# Designing a minibinder against a bacterial toxin

Target, a bacterial toxin or one domain of it: MYEWDEDKEARNRAKHRIGFSSVWQFEWDTAVYERDDRYDYGEERFRAFGYIGERPFCLVYTPRGENLRIISLRPMHEKEARRYGISKR

Starting binder: QQKELAEAIIEAFKERNYEPKALLPSKYGSLYMPFRNPDTGEVYFVEIDKKAKVRIYLLQRPKKR

Backbone model:
């Protein structure tokens, strides 16, 4: 279902203090979805803004065959949370 | 063919009480659509590639509440 690069996961943990395994608790049902067009990645990338527990997160991912590849996972900034209507609860 | 297939998929999901959450066309020729069942919270992420091949990813299992 989910896959990731272990080096990217380690960098994400160091930077944001959250591991990619937390994606299993990500609430897709209330998430806001958009295409991630900030760069030409050479592949599809998407952002989903949603909750893990009481806290809003930004999840970057891409479909890969039978799996979703996790690229990054970080807490949402308050400005983003207000923009997308997803506040801490 | 992709557009017609997307419309058929949307209709099929709506018949099963799912609603499309977004329409996410790609610059690489694919089309992506998350679908949510508002009663159960179940979510699928549907990919239609440029050759009209369909992939479906289960993002969220049904929730109790």
């Amino acid at each position: 279902m989910y896959e990731w690069d272990e080096d990217k996961e380690a960098r994400n943990r160091a930077k944001h203090r959250i591991g990619f395994s937390s994606v299993w608790q990500f609430e897709w049902d209330t998430a806001v979805y958009e295409r991630d067009d900030r760069y030409d990645y050479g592949e599809e990338r998407f952002r989903a803004f949603g909750y893990i527990g009481e806290r809003p997160f930004c999840l970057v991912y891409t479909p890969r065959g039978e799996n979703l590849r996790i690229i990054s996972l970080r807490p949402m900034h308050e400005k983003e949370a207000r923009r997308y209507g997803i506040s801490k609860r | 063919q992709q557009k017609e297939l997307a419309e058929a998929i949307i209709e099929a999901f709506k018949e099963r009480n799912y609603e499309p959450k977004a329409l996410l066309p790609s610059k690489y020729g694919s089309l992506y659509m998350p679908f949510r069942n508002p009663d159960t919270g179940e979510v699928y992420f549907v990919e239609i590639d440029k050759k009209a091949k369909v992939r479906i990813y289960l993002l969220q299992r049904p929730k109790k509440r």

All structures and binding outcomes here are computer predictions, not measurements.

## Design 1: Gly41Lys, Tyr57Trp

Binder Gly41 grazes target Asp29, while binder Tyr57 lies against target Pro63 and Gly65 through Leu68. What are these substitutions likely to do to binding?

Prediction: Likely enhance it. Lys41 rests against target Asp29, and Trp57 keeps a hydrogen bond to the target's Gly65 backbone while adding one to Asn67's. Charge attraction, the larger ring or both may help. This design becomes the baseline, which changes only when another beats it.

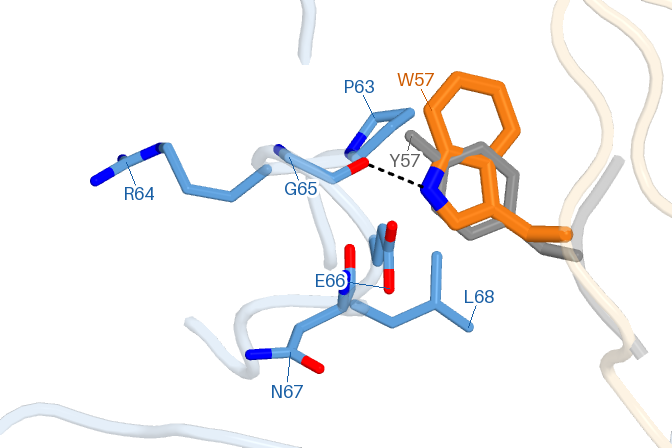
Tyr57Trp beside target Pro63 through Leu68, with the old side chain gray, the new orange and the target blue. Here and below, any dashes link polar atoms that lie close in one sampled model; the text follows the consensus of the predictions, so the two can differ.

## Design 2: Lys27Thr, Tyr28His, Leu59Val

Binder Lys27 and Tyr28 sit by target Asp40, the tyrosine hydrogen-bonding to it and covering Gly42 through Glu44. Binder Leu59 meets target Trp28 and Leu68. On a budget reserved for better binders, does this design qualify?

Prediction: It doesn't; modelled binding goes down. His28 reaches only target Glu44 and Thr27 skims Arg35, while Val59 keeps leucine's partners. Losing the tyrosine's reach plausibly contributes.

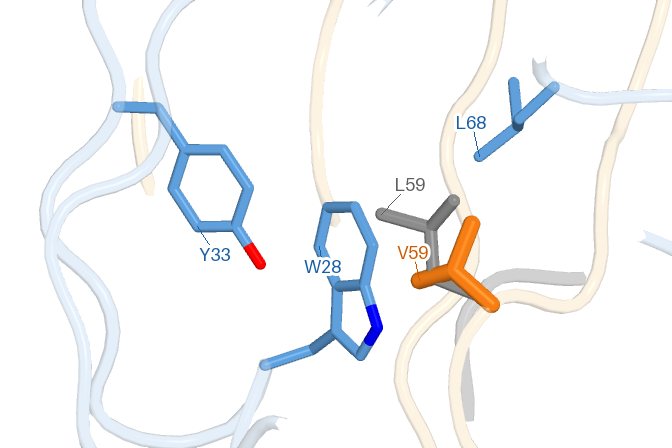
Leu59Val beside target Trp28, Tyr33 and Leu68.

## Design 3: Ser26Tyr, Pro34Gly, Gln60Tyr

Binder Ser26 hydrogen-bonds to target Glu44, and binder Gln60 to target Asp29 and the Trp28 backbone. Binder Pro34 leans on target Tyr33. How do these substitutions rate?

Prediction: Very harmful, most likely. Those hydrogen bonds vanish and Gly34 loses contact, although Tyr60 lies along target Glu27 through Asp29. Bulky rings may be poor replacements for smaller polar groups here.

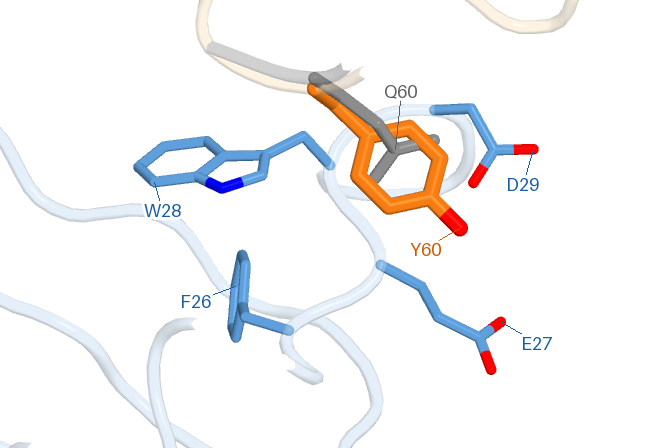
Gln60Tyr beside target Phe26 through Asp29.

## Design 4: Tyr32Leu, Pro34Ser

Binder Tyr32 sits against target Glu44 and Phe46, and binder Pro34 against target Tyr33. What is the likely effect on binding?

Prediction: Likely a sharp decline. The binder cannot be placed reliably, so its new contacts are unknown. Removing rings that meet target aromatics may be the cause.

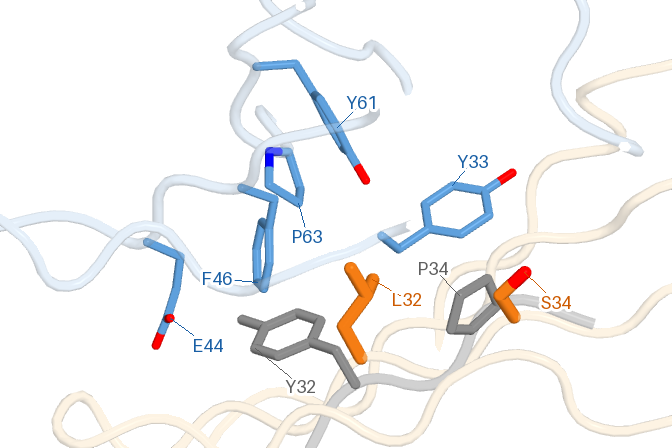
Tyr32Leu and Pro34Ser with target Tyr33, Glu44 and Phe46.

## Design 5: Leu24Met, Lys27Glu, Leu59Val

Binder Leu24 contacts target Tyr33, Glu34 and Phe46. Binder Lys27 brushes target Arg35, Tyr39 and Asp40, and binder Leu59 meets target Trp28 and Leu68. If only improvements get funded, does this qualify?

Prediction: It doesn't; expected binding falls. Met24 and Val59 retain those partners, and Glu27 gains a salt bridge to target Arg35. Val59 loses a backbone hydrogen bond to target Trp28, but keeps it in Design 2, so the contacts offer no clear explanation.

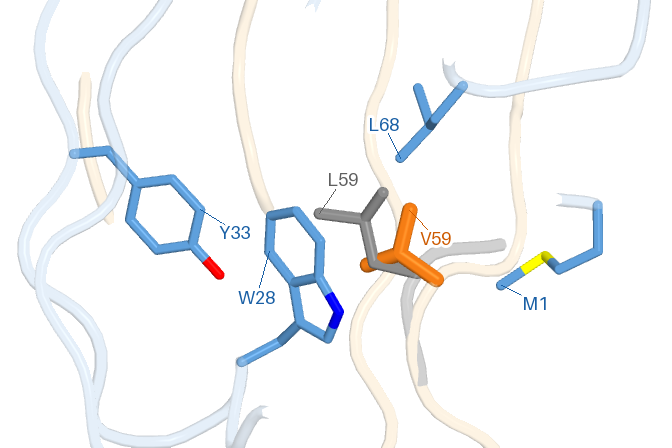
Leu59Val with target Met1, Trp28, Tyr33 and Leu68.

## Design 6: Arg36Lys, Gln60Arg, Lys63Phe

Binder Arg36 and Gln60 hydrogen-bond to the target's Trp28–Asp29 stretch, and binder Lys63 grazes target Glu27. How does this combination rate?

Prediction: Harmful, most likely. Lys36 still touches target Asp29, but Arg60 only skims the loop and Phe63 finds no stable partner. The hydrogen bonds disappear, suggesting that positive charge alone cannot replace them.

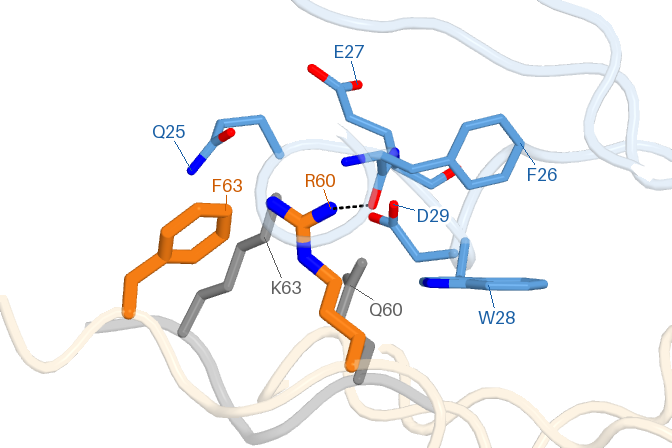
Gln60Arg and Lys63Phe with target Gln25 through Asp29.

## Design 7: Arg55Gln, Leu59Asp

Binder Arg55 hydrogen-bonds to the target's Gly65 backbone, and binder Leu59 nestles against target Trp28 and Leu68. What is this pair likely to do to binding?

Prediction: Likely diminish it greatly. No dependable bound arrangement emerges. A negative charge among hydrophobic side chains is probably costly, though losing the arginine may also matter.

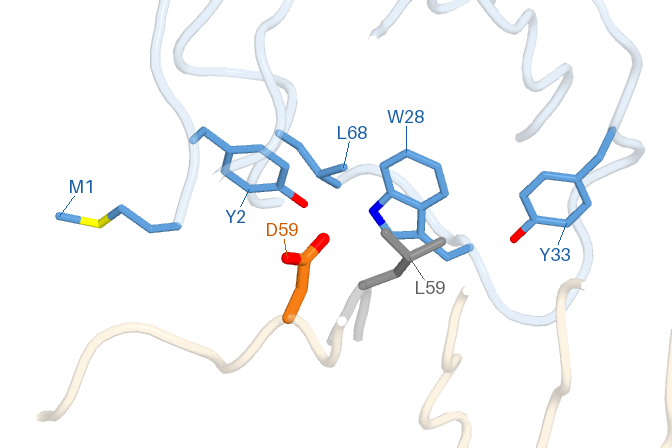
Leu59Asp, overlaid on the baseline's pose, with target Trp28, Tyr33 and Leu68.

## Design 8: Ala22His, Lys41Met, Lys63Pro

Binder Ala22 and Lys63 lightly touch target Tyr33 and Glu27, respectively, while binder Lys41 meets target Asp29. Does this design earn a place in an improvements-only budget?

Prediction: It doesn't; computed binding drops steeply. His22 gains contact with target Val32 and Tyr33, but Met41 scarcely reaches the target, Pro63 disengages, and binder Trp57 loses target Asn67. Removing positive charges beside an acidic loop may contribute.

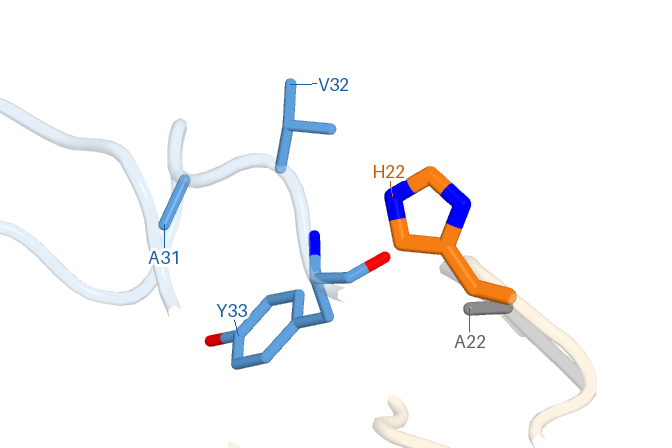
Ala22His beside target Ala31, Val32 and Tyr33.

## Design 9: Tyr32Phe, Phe45Val

Binder Tyr32 contacts target Glu44 and Phe46, while binder Phe45 fits against target Phe46, Tyr61 and Pro63. How do these substitutions rate?

Prediction: Severely harmful, most likely. The complex is too uncertain to read contacts from. Valine probably underfills the aromatic patch, and the missing tyrosine hydroxyl could add to the cost.

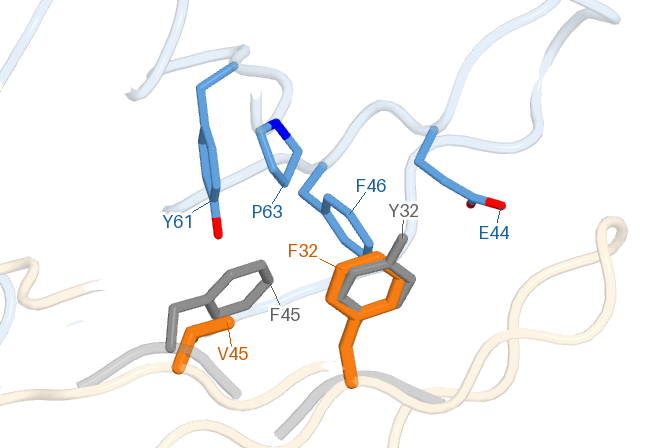
Tyr32Phe and Phe45Val with target Glu44, Phe46, Tyr61 and Pro63.

## Design 10: Tyr32Gln, Arg36Pro

Binder Tyr32 lies on target Glu44 and Phe46, and binder Arg36 hydrogen-bonds to the target's Asp29 backbone. What is likely to happen to binding?

Prediction: It likely weakens. Gln32 keeps target Phe46 and hydrogen-bonds to target Arg35. Pro36 touches target Asp29 but cannot donate a hydrogen bond, and may distort its own strand. Binder Leu24 also loses target Tyr33 and Glu34.

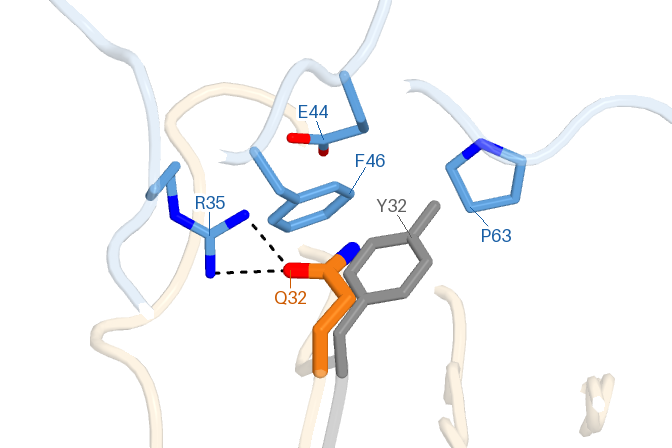
Tyr32Gln with target Arg35, Glu44, Phe46 and Pro63.

## Design 11: Leu24Phe, Trp57Tyr

Binder Leu24 meets target Tyr33, Glu34 and Phe46, while binder Trp57 hydrogen-bonds to the target backbone at Gly65 and Asn67. With money only for gains, does this qualify?

Prediction: It doesn't; predicted binding declines. Phe24 adds contact with target Arg35, but Tyr57 lacks the bond to target Asn67. This hints that tryptophan helps in Design 1, though neither design isolates it.

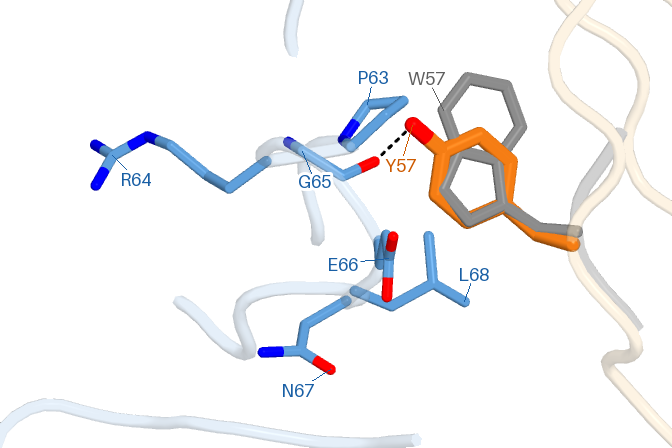
Trp57Tyr beside target Pro63 through Leu68.

## Design 12: Lys41Met, Phe45Met

Binder Lys41 rests on target Asp29, and binder Phe45 on target Phe46, Tyr61 and Pro63. How do two methionines rate?

Prediction: Harmful, most likely. Met41 keeps its contact without the charge, while Met45 only brushes target Tyr33 and Tyr61. A flexible chain probably fills this patch less well than a flat ring.

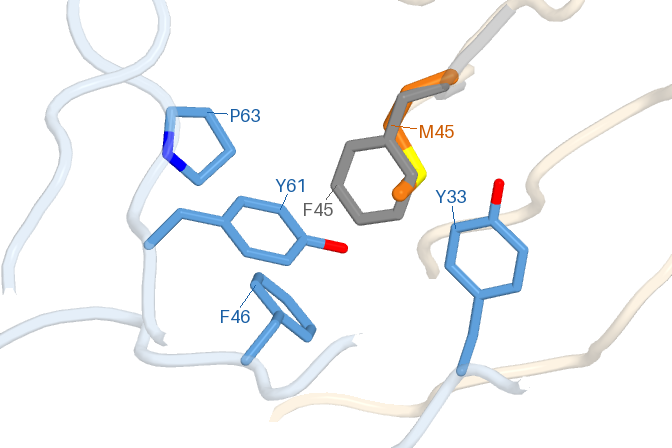
Phe45Met with target Tyr33, Phe46, Tyr61 and Pro63.

## Design 13: Pro25Tyr, Phe45Leu, Trp57Tyr

Binder Pro25 makes a backbone hydrogen bond to target Arg35. Binder Phe45 covers target Phe46 and Tyr61, and binder Trp57 the turn around target Glu66. What are these substitutions likely to do to binding?

Prediction: Likely diminish it. Tyr25 preserves the backbone bond, but Leu45 makes only glancing contacts and Tyr57 loses the hydrogen bond to target Asn67. Hydrophobicity alone seems insufficient at position 45.

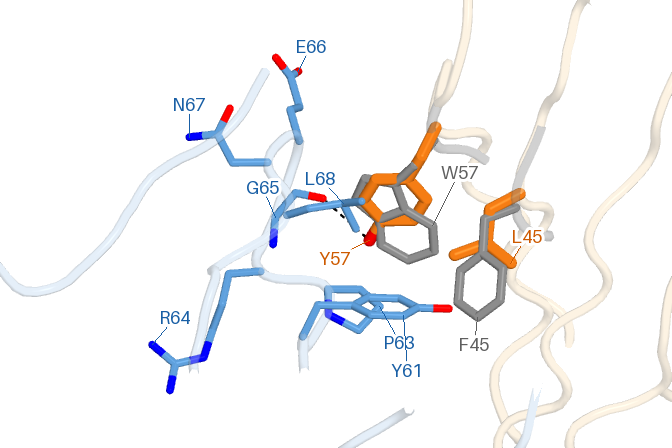
Trp57Tyr and Phe45Leu with target Tyr61 and Pro63 through Leu68.

## Design 14: Pro25Glu, Tyr28Ser, Trp57Thr

Binder Pro25 bonds through its backbone to target Arg35, while binder Tyr28 and Trp57 cover the target loops around Gly42 and Glu66, respectively. Does this qualify for a budget limited to stronger binders?

Prediction: It doesn't; modelled binding decreases. Glu25 keeps the backbone bond and Ser28 hydrogen-bonds to target Glu44, but Thr57 hardly reaches its loop. Losing two broad aromatic surfaces is the probable cost.

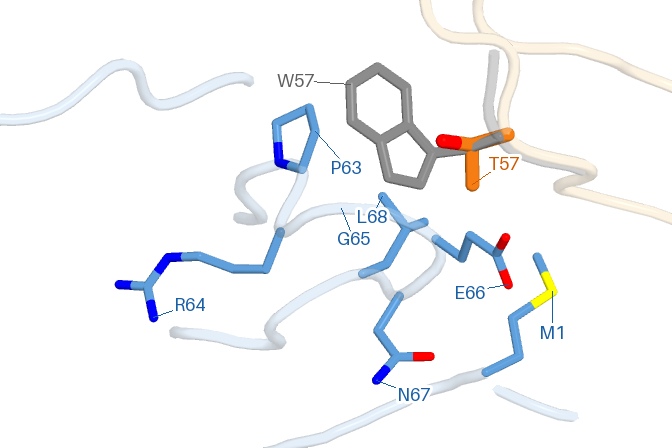
Trp57Thr with target Met1 and Pro63 through Leu68.

## Design 15: Tyr32Ile, Lys41Asn

Binder Tyr32 touches target Glu44 and Phe46, and binder Lys41 touches target Asp29. How does this pair rate?

Prediction: Very harmful, most likely. The binder has no trustworthy placement. Isoleucine lacks tyrosine's ring and polar tip, and asparagine lacks lysine's charge; either change could be responsible.

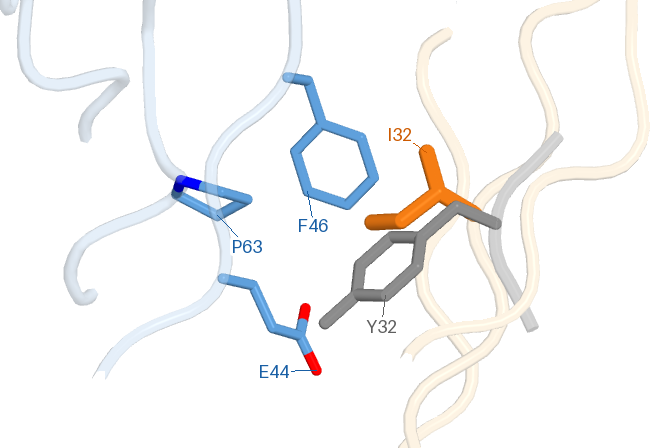
Tyr32Ile with target Glu44, Phe46 and Pro63.

## Design 16: Pro38Lys, Tyr44Phe, Lys63Arg

Binder Pro38 and Tyr44 make no lasting target contact, and binder Lys63 grazes target Glu27. What are these substitutions likely to do to binding?

Prediction: Likely enhance it. Arg63 forms a salt bridge with target Asp29, while Lys38 and Phe44 stay off the interface. The bridge is a plausible cause, though the others could act indirectly. All three join the baseline.

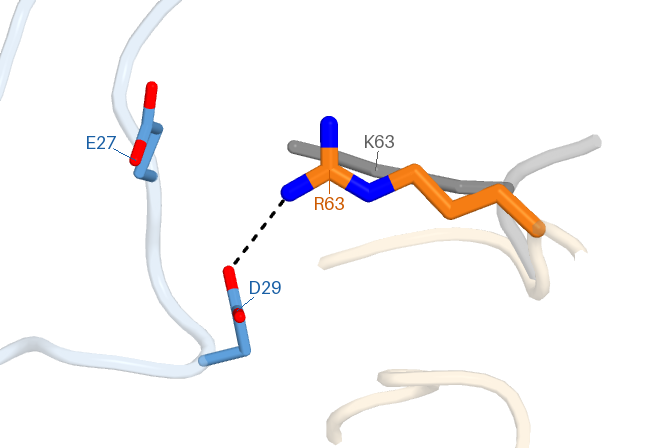
Lys63Arg with target Glu27 and Asp29.

## What the predictions favor

The best design carries Pro38Lys, Gly41Lys, Tyr44Phe, Tyr57Trp and Lys63Arg. It is predicted to bind better than the starting binder, and its interface is modelled with moderate confidence.

Final binder: QQKELAEAIIEAFKERNYEPKALLPSKYGSLYMPFRNKDTKEVFFVEIDKKAKVRIWLLQRPRKR

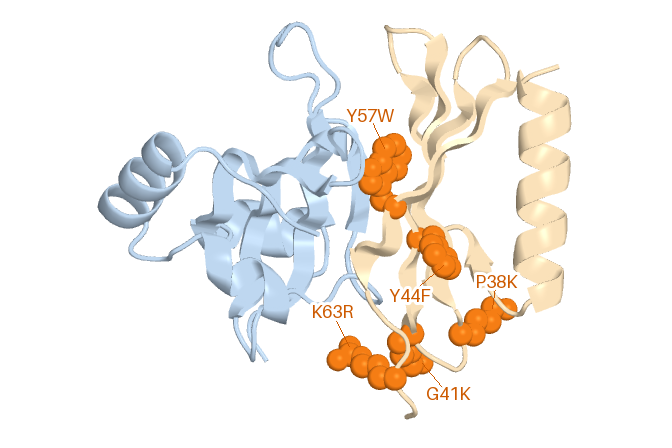
The final complex, with the target pale blue, the binder pale orange and substituted side chains as orange spheres.

Because every design combines substitutions, preferences at single positions are inferences. The predictions favor large aromatics on the binder: Phe45 against target Phe46, Tyr61 and Pro63; Trp57 along the target's Gly65–Asn67 turn; and Tyr28 on the target's Asp40–Glu44 loop. Binder position 32 appears to want tyrosine's ring and polar tip. Binder Leu24 and Pro34 supply nonpolar contact with target Tyr33, as binder Leu59 does with target Trp28 and Leu68.

Around target Asp29, the predictions favor positive charges and well-placed hydrogen-bond donors: binder Arg36, Lys41, Gln60 and Arg63. They disfavor shrinking the interface aromatics, putting an acid at position 59, removing positive charge near target Asp29, and trading the hydrogen bonds of binder Ser26 and Gln60 for bulk.